Designing a minibinder for the apoptosis regulator DPV022

A phenylalanine sits among the isoleucines, leucines and glycines of a helical stretch near the C-terminal end of DPV022, an apoptosis regulator from Cervidpoxvirus. This is the site facing our helical, 94-residue minibinder.

Target sequence: MEAAIEFDEIVKKLLNIYINDICTMGEKRLLNNYEKSILDRIYKSCEYIKKNYELDFNSMYNQININDITTSDIKSKIIESLLIDSRPSVKLATLSFISLIAEKWGEKNRTKIMEILSNEIVEKISNNGKDFIDFIDRDDDDIVDDYVLITNYLKITIFGAILGITAYYICKYLLKSIF

Starting binder: SIEDKIIAKIEKVQEILAQLLEIVKAGVVDEFIKYYLEKFYEASEEAQAYIDKALASDDDDDKEYYYEKAADYLQQALGYLKIILAYIAIKSSN

Computed backbone of the complex, before any changes:
Amino acid sequence: MEAAIEFDEIVKKLLNIYINDICTMGEKRLLNNYEKSILDRIYKSCEYIKKNYELDFNSMYNQININDITTSDIKSKIIESLLIDSRPSVKLATLSFISLIAEKWGEKNRTKIMEILSNEIVEKISNNGKDFIDFIDRDDDDIVDDYVLITNYLKITIFGAILGITAYYICKYLLKSIF
Amino acid sequence: SIEDKIIAKIEKVQEILAQLLEIVKAGVVDEFIKYYLEKFYEASEEAQAYIDKALASDDDDDKEYYYEKAADYLQQALGYLKIILAYIAIKSSN
Repeated sequence: MEAAIEFDEIVKKLLNIYINDICTMGEKRLLNNYEKSILDRIYKSCEYIKKNYELDFNSMYNQININDITTSDIKSKIIESLLIDSRPSVKLATLSFISLIAEKWGEKNRTKIMEILSNEIVEKISNNGKDFIDFIDRDDDDIVDDYVLITNYLKITIFGAILGITAYYICKYLLKSIF
Repeated sequence: SIEDKIIAKIEKVQEILAQLLEIVKAGVVDEFIKYYLEKFYEASEEAQAYIDKALASDDDDDKEYYYEKAADYLQQALGYLKIILAYIAIKSSN
């Protein structure tokens, strides 16, 4: 149990470093060789997924952007919905998508990006941290070959969430605004 | 694929909603538009429920069934939005 908790804490630490580095000059941290190896795997895996599924990832981002989805709704209705599925593949894909948002928004939106990668989201990804670490330690070709189905899960979840958000706003404000 | 059909229908819904938002924000909503927006919301809720069921399913046959149901409700939701568009077009031509 304490060894499993140690892996969860490692993942928590490294997720915060990774996302901060994506949209800023990264802060320097004293990481041991094991932690450096895992962080490098996170960087490489997320970049590989974003490149190999670039069209799908840009399509999902575009739906957020075009519909002016708020930071709060991205966190609570998109990212949290994705992470109902606890598989390491889904966690890595979700992290890759957050990484894409961070790249698109850039450094001036760092506060909003860190709001998305909140303590709640970090806890969900870091749960069973050993399984996550073992999964990303796989060869890149093995990871990518499985991701057609995972990308479809992301697309359906994100598009479905956006439908719910926009339908709710239009109907809630209209039905309340008529007396 | 059925997933691609669902995504395409959602994209079409979003396209029509963007057109209707200008009318909605201007406060130009009568009882006809309100009724069909309520029907749209109900169908949208059903579609979302079946998407959630499909996503939670481990069985490929169950996932297919739930996605087919979701597609059916998305088609109904689209129908209600198209009724609103046609109504607005008729009012504008008079």

All structures and binding changes here are computed predictions, with none observed in an experiment. Each candidate carries one binder mutation and is compared with the working design, the best so far.

1. What does Ile7Leu do in the binder's first helix? It is predicted to weaken binding greatly. Ile7 rests against the target's Lys155, Ile156 and Phe159, whereas the leucine version cannot be placed reliably on the target. The two side chains differ only in branching, so shape probably matters here.

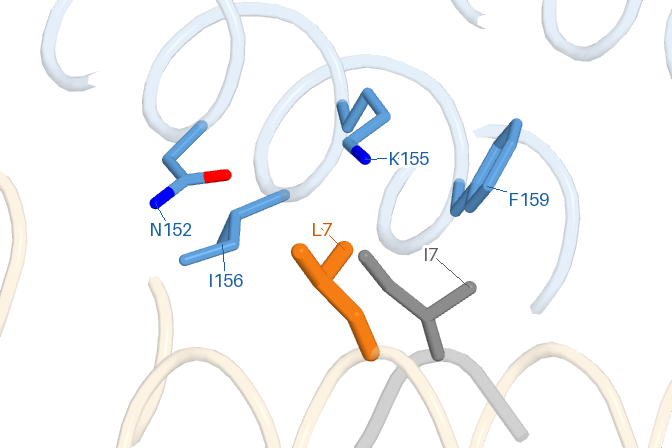
Ile7Leu beside target Asn152, Lys155, Ile156 and Phe159, with the old side chain gray, the new one orange and target residues blue. Only one of the repeated predictions is pictured each time, with dashes for its possible hydrogen bonds; the discussion ignores those that don't recur across predictions.

2. How does Val24Leu fare, farther along that helix? The result is a large predicted loss. Val24 touches target Leu174, but the longer leucine finds no lasting partner. Binder Ile10 and Val13 also leave target Leu163, and Gln14 loses its hydrogen bond to target Thr166, suggesting that the extra length unsettles the helix's fit.

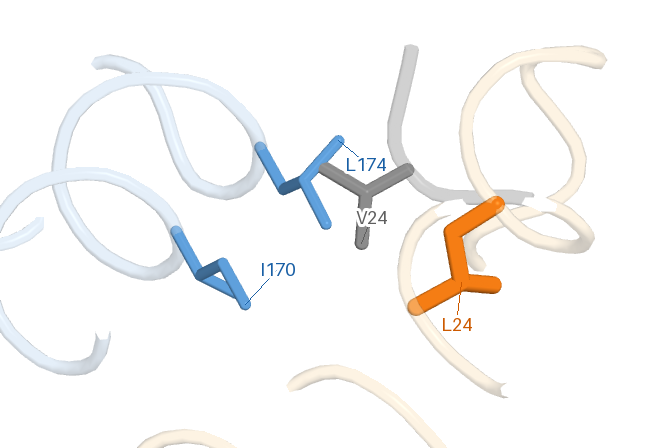
Val24Leu with target Ile170 and Leu174.

3. What about Ala77Ile, in the third helix? This mutation is predicted to strengthen binding and joins the working design. Neither side chain keeps contact with the target. Elsewhere, binder Gln48 meets target Gly164, while Ile10 and Val13 leave target Leu163. The larger side chain may adjust the binder's own packing, but the contacts do not explain the gain.

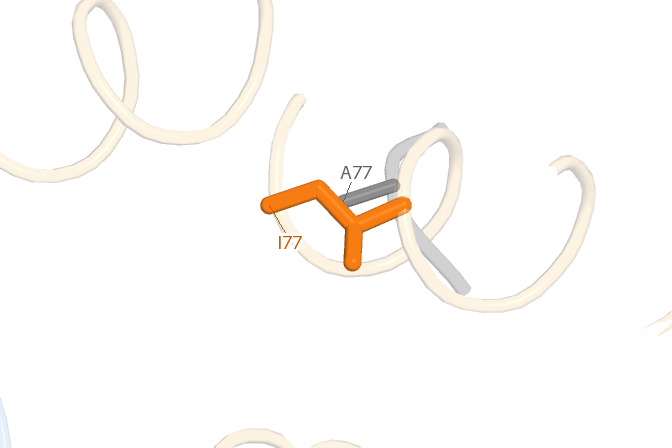
Ala77Ile, with no target residue near enough to draw.

4. Where does Phe40Lys, in the second helix, lead? It brings a large predicted loss. The phenylalanine ring lies against target Ala167 and Cys171; with lysine, no dependable binding arrangement emerges. A flexible, charged side chain is probably a poor cover for this nonpolar patch.

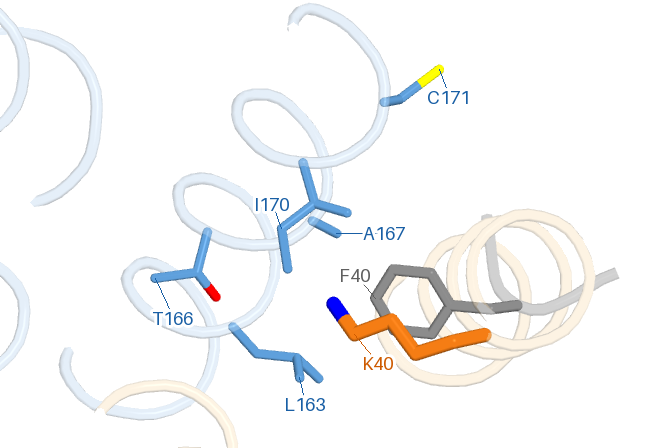
Phe40Lys with target Leu163, Thr166, Ala167, Ile170 and Cys171.

5. What happens with Glu3Ile, near the binder's N-terminus? Predicted binding weakens sharply. Glu3 lies against target Ile156, while the isoleucine touches Asn152 instead. Making this position hydrophobic fails to preserve the nonpolar contact, perhaps because glutamate's longer chain reaches where isoleucine cannot.

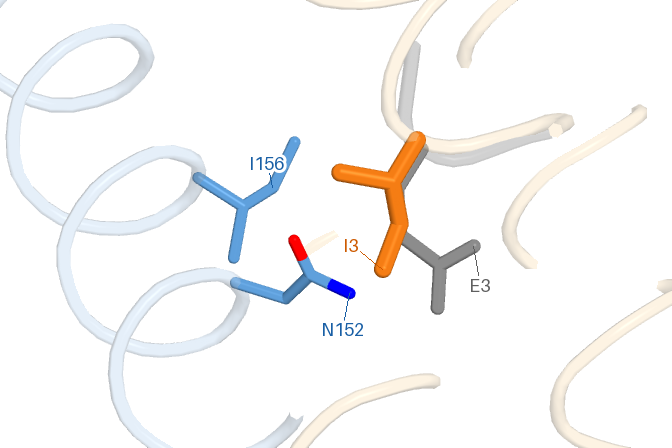
Glu3Ile with target Asn152 and Ile156.

6. And Glu3Gly, at the same position? This too is a large predicted loss. Glycine only grazes target Ile156, and binder Ile6 loses that partner. New contacts elsewhere, including binder Tyr67 with Ile156, do not compensate. Both replacements suggest that glutamate's reach matters, and perhaps its charge, which suits the start of a helix.

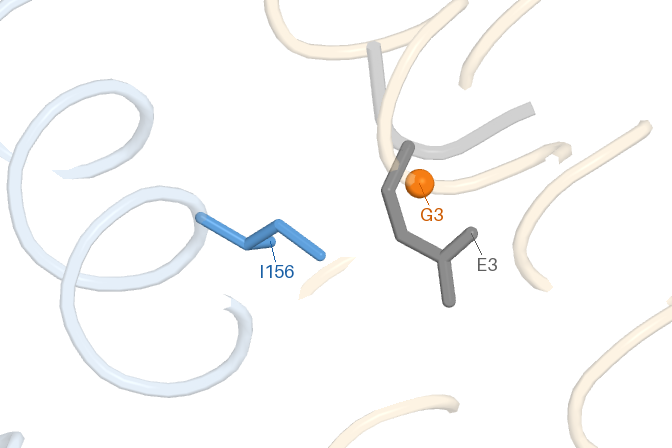
Glu3Gly with target Ile156.

7. How does Gln48Asp affect the second helix's fit? It is predicted to weaken binding. Gln48 packs against target Gly164, whereas aspartate hydrogen-bonds to that residue's backbone. Binder Glu3 gains a hydrogen bond to target Asn152, but Gln14 leaves target Thr166 and Phe40 leaves Cys171. Holding a charge against this mostly nonpolar surface may cost more than the new bonds return.

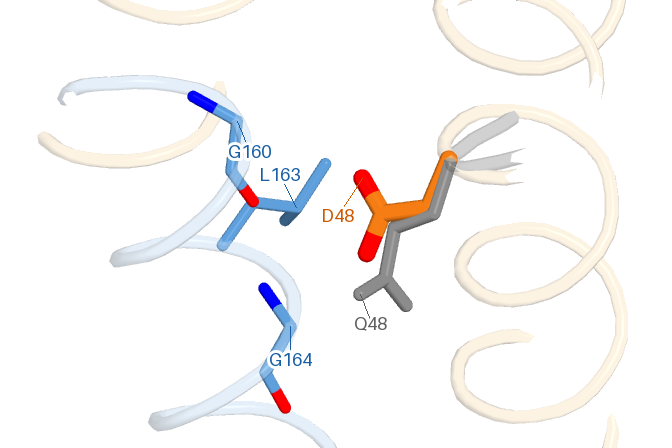
Gln48Asp with target Gly160, Leu163 and Gly164.

8. What follows from shortening a first-helix side chain with Glu11Asp? Predicted binding is essentially unchanged, and Glu11 stays. The aspartate gives up glutamate's contact with target Phe159, and the binder shifts. Its Glu3 and Ile6 leave target Ile156, while Ile10 reaches Ile156 and Val13 reaches Phe159. These exchanges appear to cancel out.

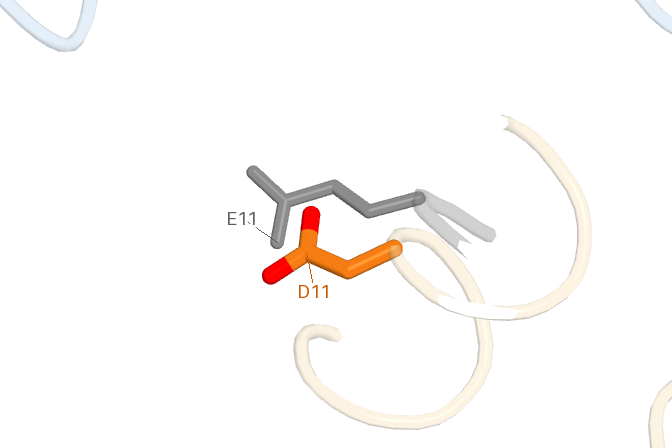
Glu11Asp, with the old binder laid onto the new pose and no target residue near enough to draw.

9. What does Ile51Leu bring to the second helix? The outcome is a predicted loss. Both side chains merely brush target Ile156 and Gly160. Elsewhere, binder Tyr67 gains Ile156, but Gln14 parts from target Thr166 and Val29 from Leu174. The altered branching may act indirectly, through the way the binder's helices sit together.

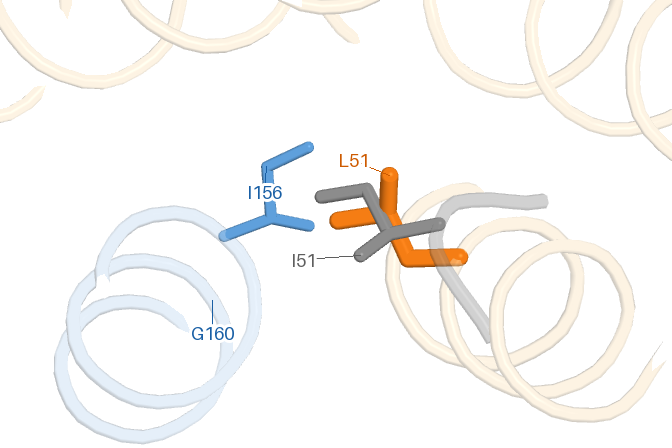
Ile51Leu with target Ile156 and Gly160.

10. How does the same swap play out in the first helix, as Ile10Leu? It is predicted to strengthen binding and is carried forward. Ile10 touches target Phe159; leucine keeps that contact and adds Leu163. Binder Phe40 also reaches Leu163 and Leu37 reaches target Ile170, although Gln14 leaves Thr166 and Leu17 leaves Ile170. Branching farther from the backbone seems to suit this hydrophobic surface.

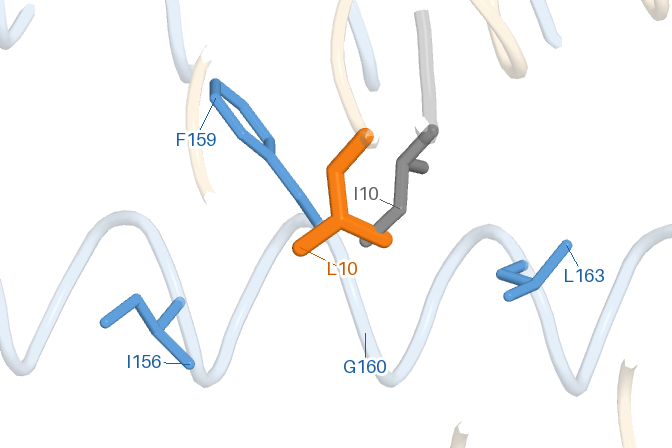
Ile10Leu with target Ile156, Phe159, Gly160 and Leu163.

11. What comes of Gln14Leu, one turn along? A predicted gain makes it part of the working design. Gln14 now lies against target Gln63 and Ile162, and leucine keeps both while adding Phe159 and Leu163. With the earlier hydrogen bond to target Thr166 already gone, replacing the polar amide probably sacrifices little and buries more nonpolar surface. Binder Glu3 also gains a hydrogen bond to target Asn152.

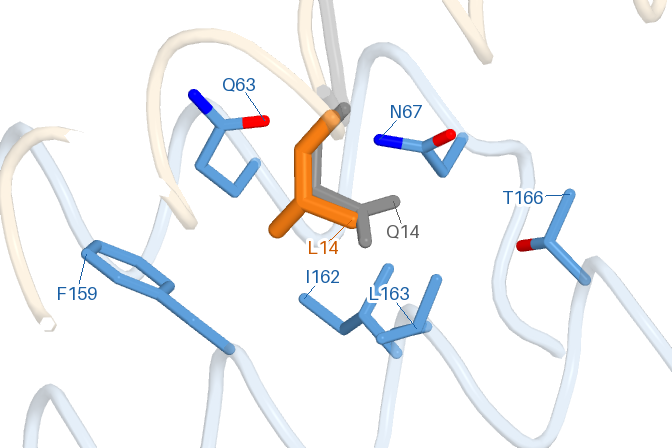
Gln14Leu with target Gln63, Asn67, Phe159, Ile162, Leu163 and Thr166.

12. What is the effect of Tyr67His, in the third helix? Predicted binding holds about level, so tyrosine remains. Tyr67 rests on target Ile156, which the smaller histidine scarcely reaches, and binder Ile6 loses its contact there too. The tyrosine's contribution therefore seems modest.

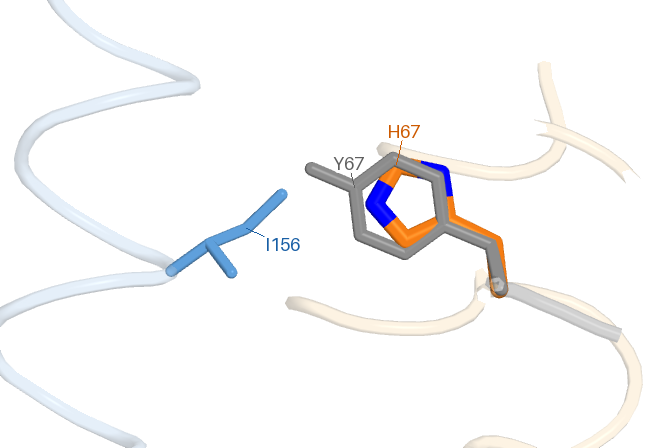
Tyr67His with target Ile156.

13. How about Glu22Asn, late in the first helix? It makes no appreciable difference to predicted binding and is not kept. Glu22 sits near the like-charged target Asp68, while neutral asparagine has no lasting target contact. The repulsion may be weak, or its relief may be offset by the loss of binder Glu3's hydrogen bond to target Asn152.

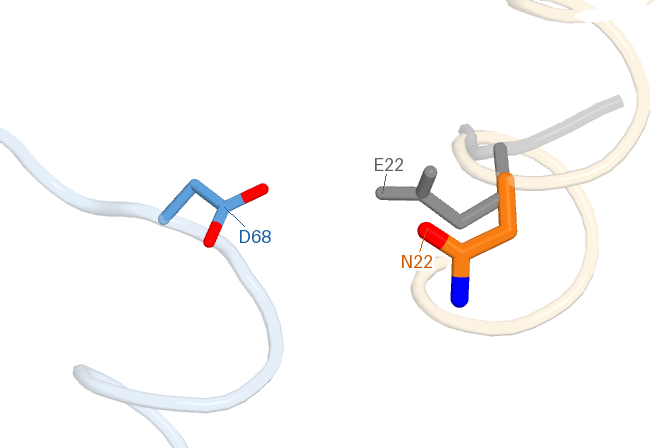
Glu22Asn with target Asp68.

14. What does Glu38Phe do in the second helix? Binding is predicted to stay much the same, and Glu38 is retained. Neither glutamate nor the aromatic ring holds a target contact, though binder Gln48 regains target Gly164. A large hydrophobic side chain apparently adds little without a surface to settle on.

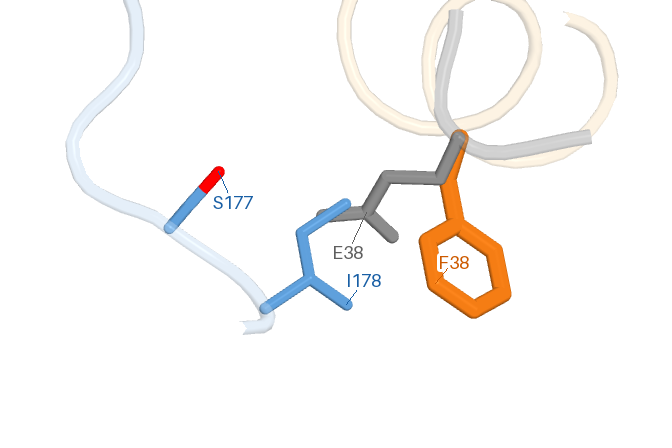
Glu38Phe with target Ser177 and Ile178.

15. What happens on returning to the first helix with Leu10Arg? Binding is predicted to weaken greatly. Arginine keeps leucine's contact with target Phe159, touches Gly160 and hydrogen-bonds to the backbone of Ile156. However, binder Ile6 leaves Ile156, Phe40 leaves target Leu163, and Glu3 loses its bond to Asn152. A long, charged side chain probably disrupts a spot that accommodates isoleucine and prefers leucine.

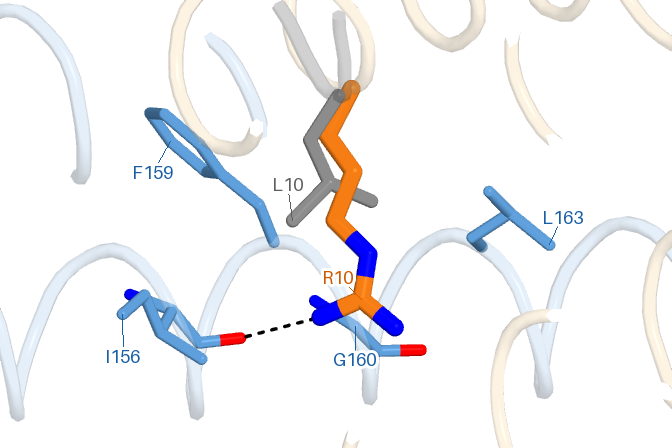
Leu10Arg with target Ile156, Phe159, Gly160 and Leu163.

The best design is candidate 11, which carries Ile10Leu+Gln14Leu+Ala77Ile. It shows a large predicted gain over the starting binder, and its interface is modelled with confidence.

Final binder: SIEDKIIAKLEKVLEILAQLLEIVKAGVVDEFIKYYLEKFYEASEEAQAYIDKALASDDDDDKEYYYEKAADYLQQILGYLKIILAYIAIKSSN

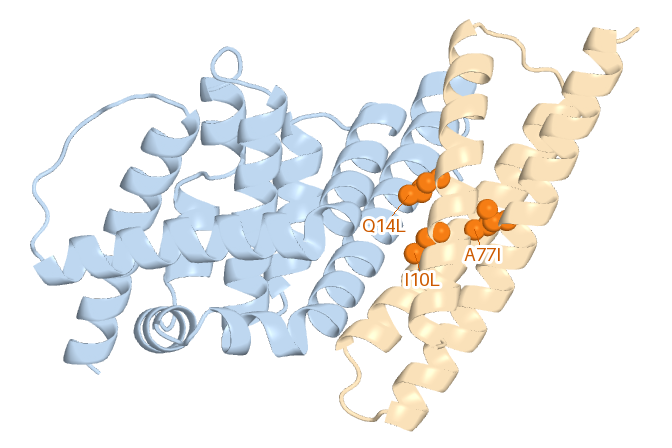
The final complex, with the target pale blue, the binder pale orange and the side chains that differ from the start as orange spheres.

The predictions favor a binder that covers the target's Ile156, Phe159 and Leu163 with well-fitted hydrophobic side chains: isoleucine at binder position 7 and leucines at 10 and 14. Farther along, they favor aromatic Phe40 over target Leu163 and Ala167, and compact Val24 against target Leu174. Binder Leu21, Leu37 and Tyr41 extend the modelled interface around target Ile170 and Cys171, though they are not varied here. Away from the interface, isoleucine is preferred to alanine at binder position 77.

Polar contacts belong at the edges. Binder Glu3, worth keeping, hydrogen-bonds to target Asn152 while lying against Ile156; Glu11 hydrogen-bonds to target Ser59, and Lys25 forms a salt bridge with target Asp68. The predictions argue against lysine at binder position 40, arginine at 10 and aspartate at 48, even where the charged group finds a backbone hydrogen bond. They also warn against treating similar hydrophobic residues as interchangeable, since leucine brings predicted losses at positions 7, 24 and 51 despite its gains at 10 and 14.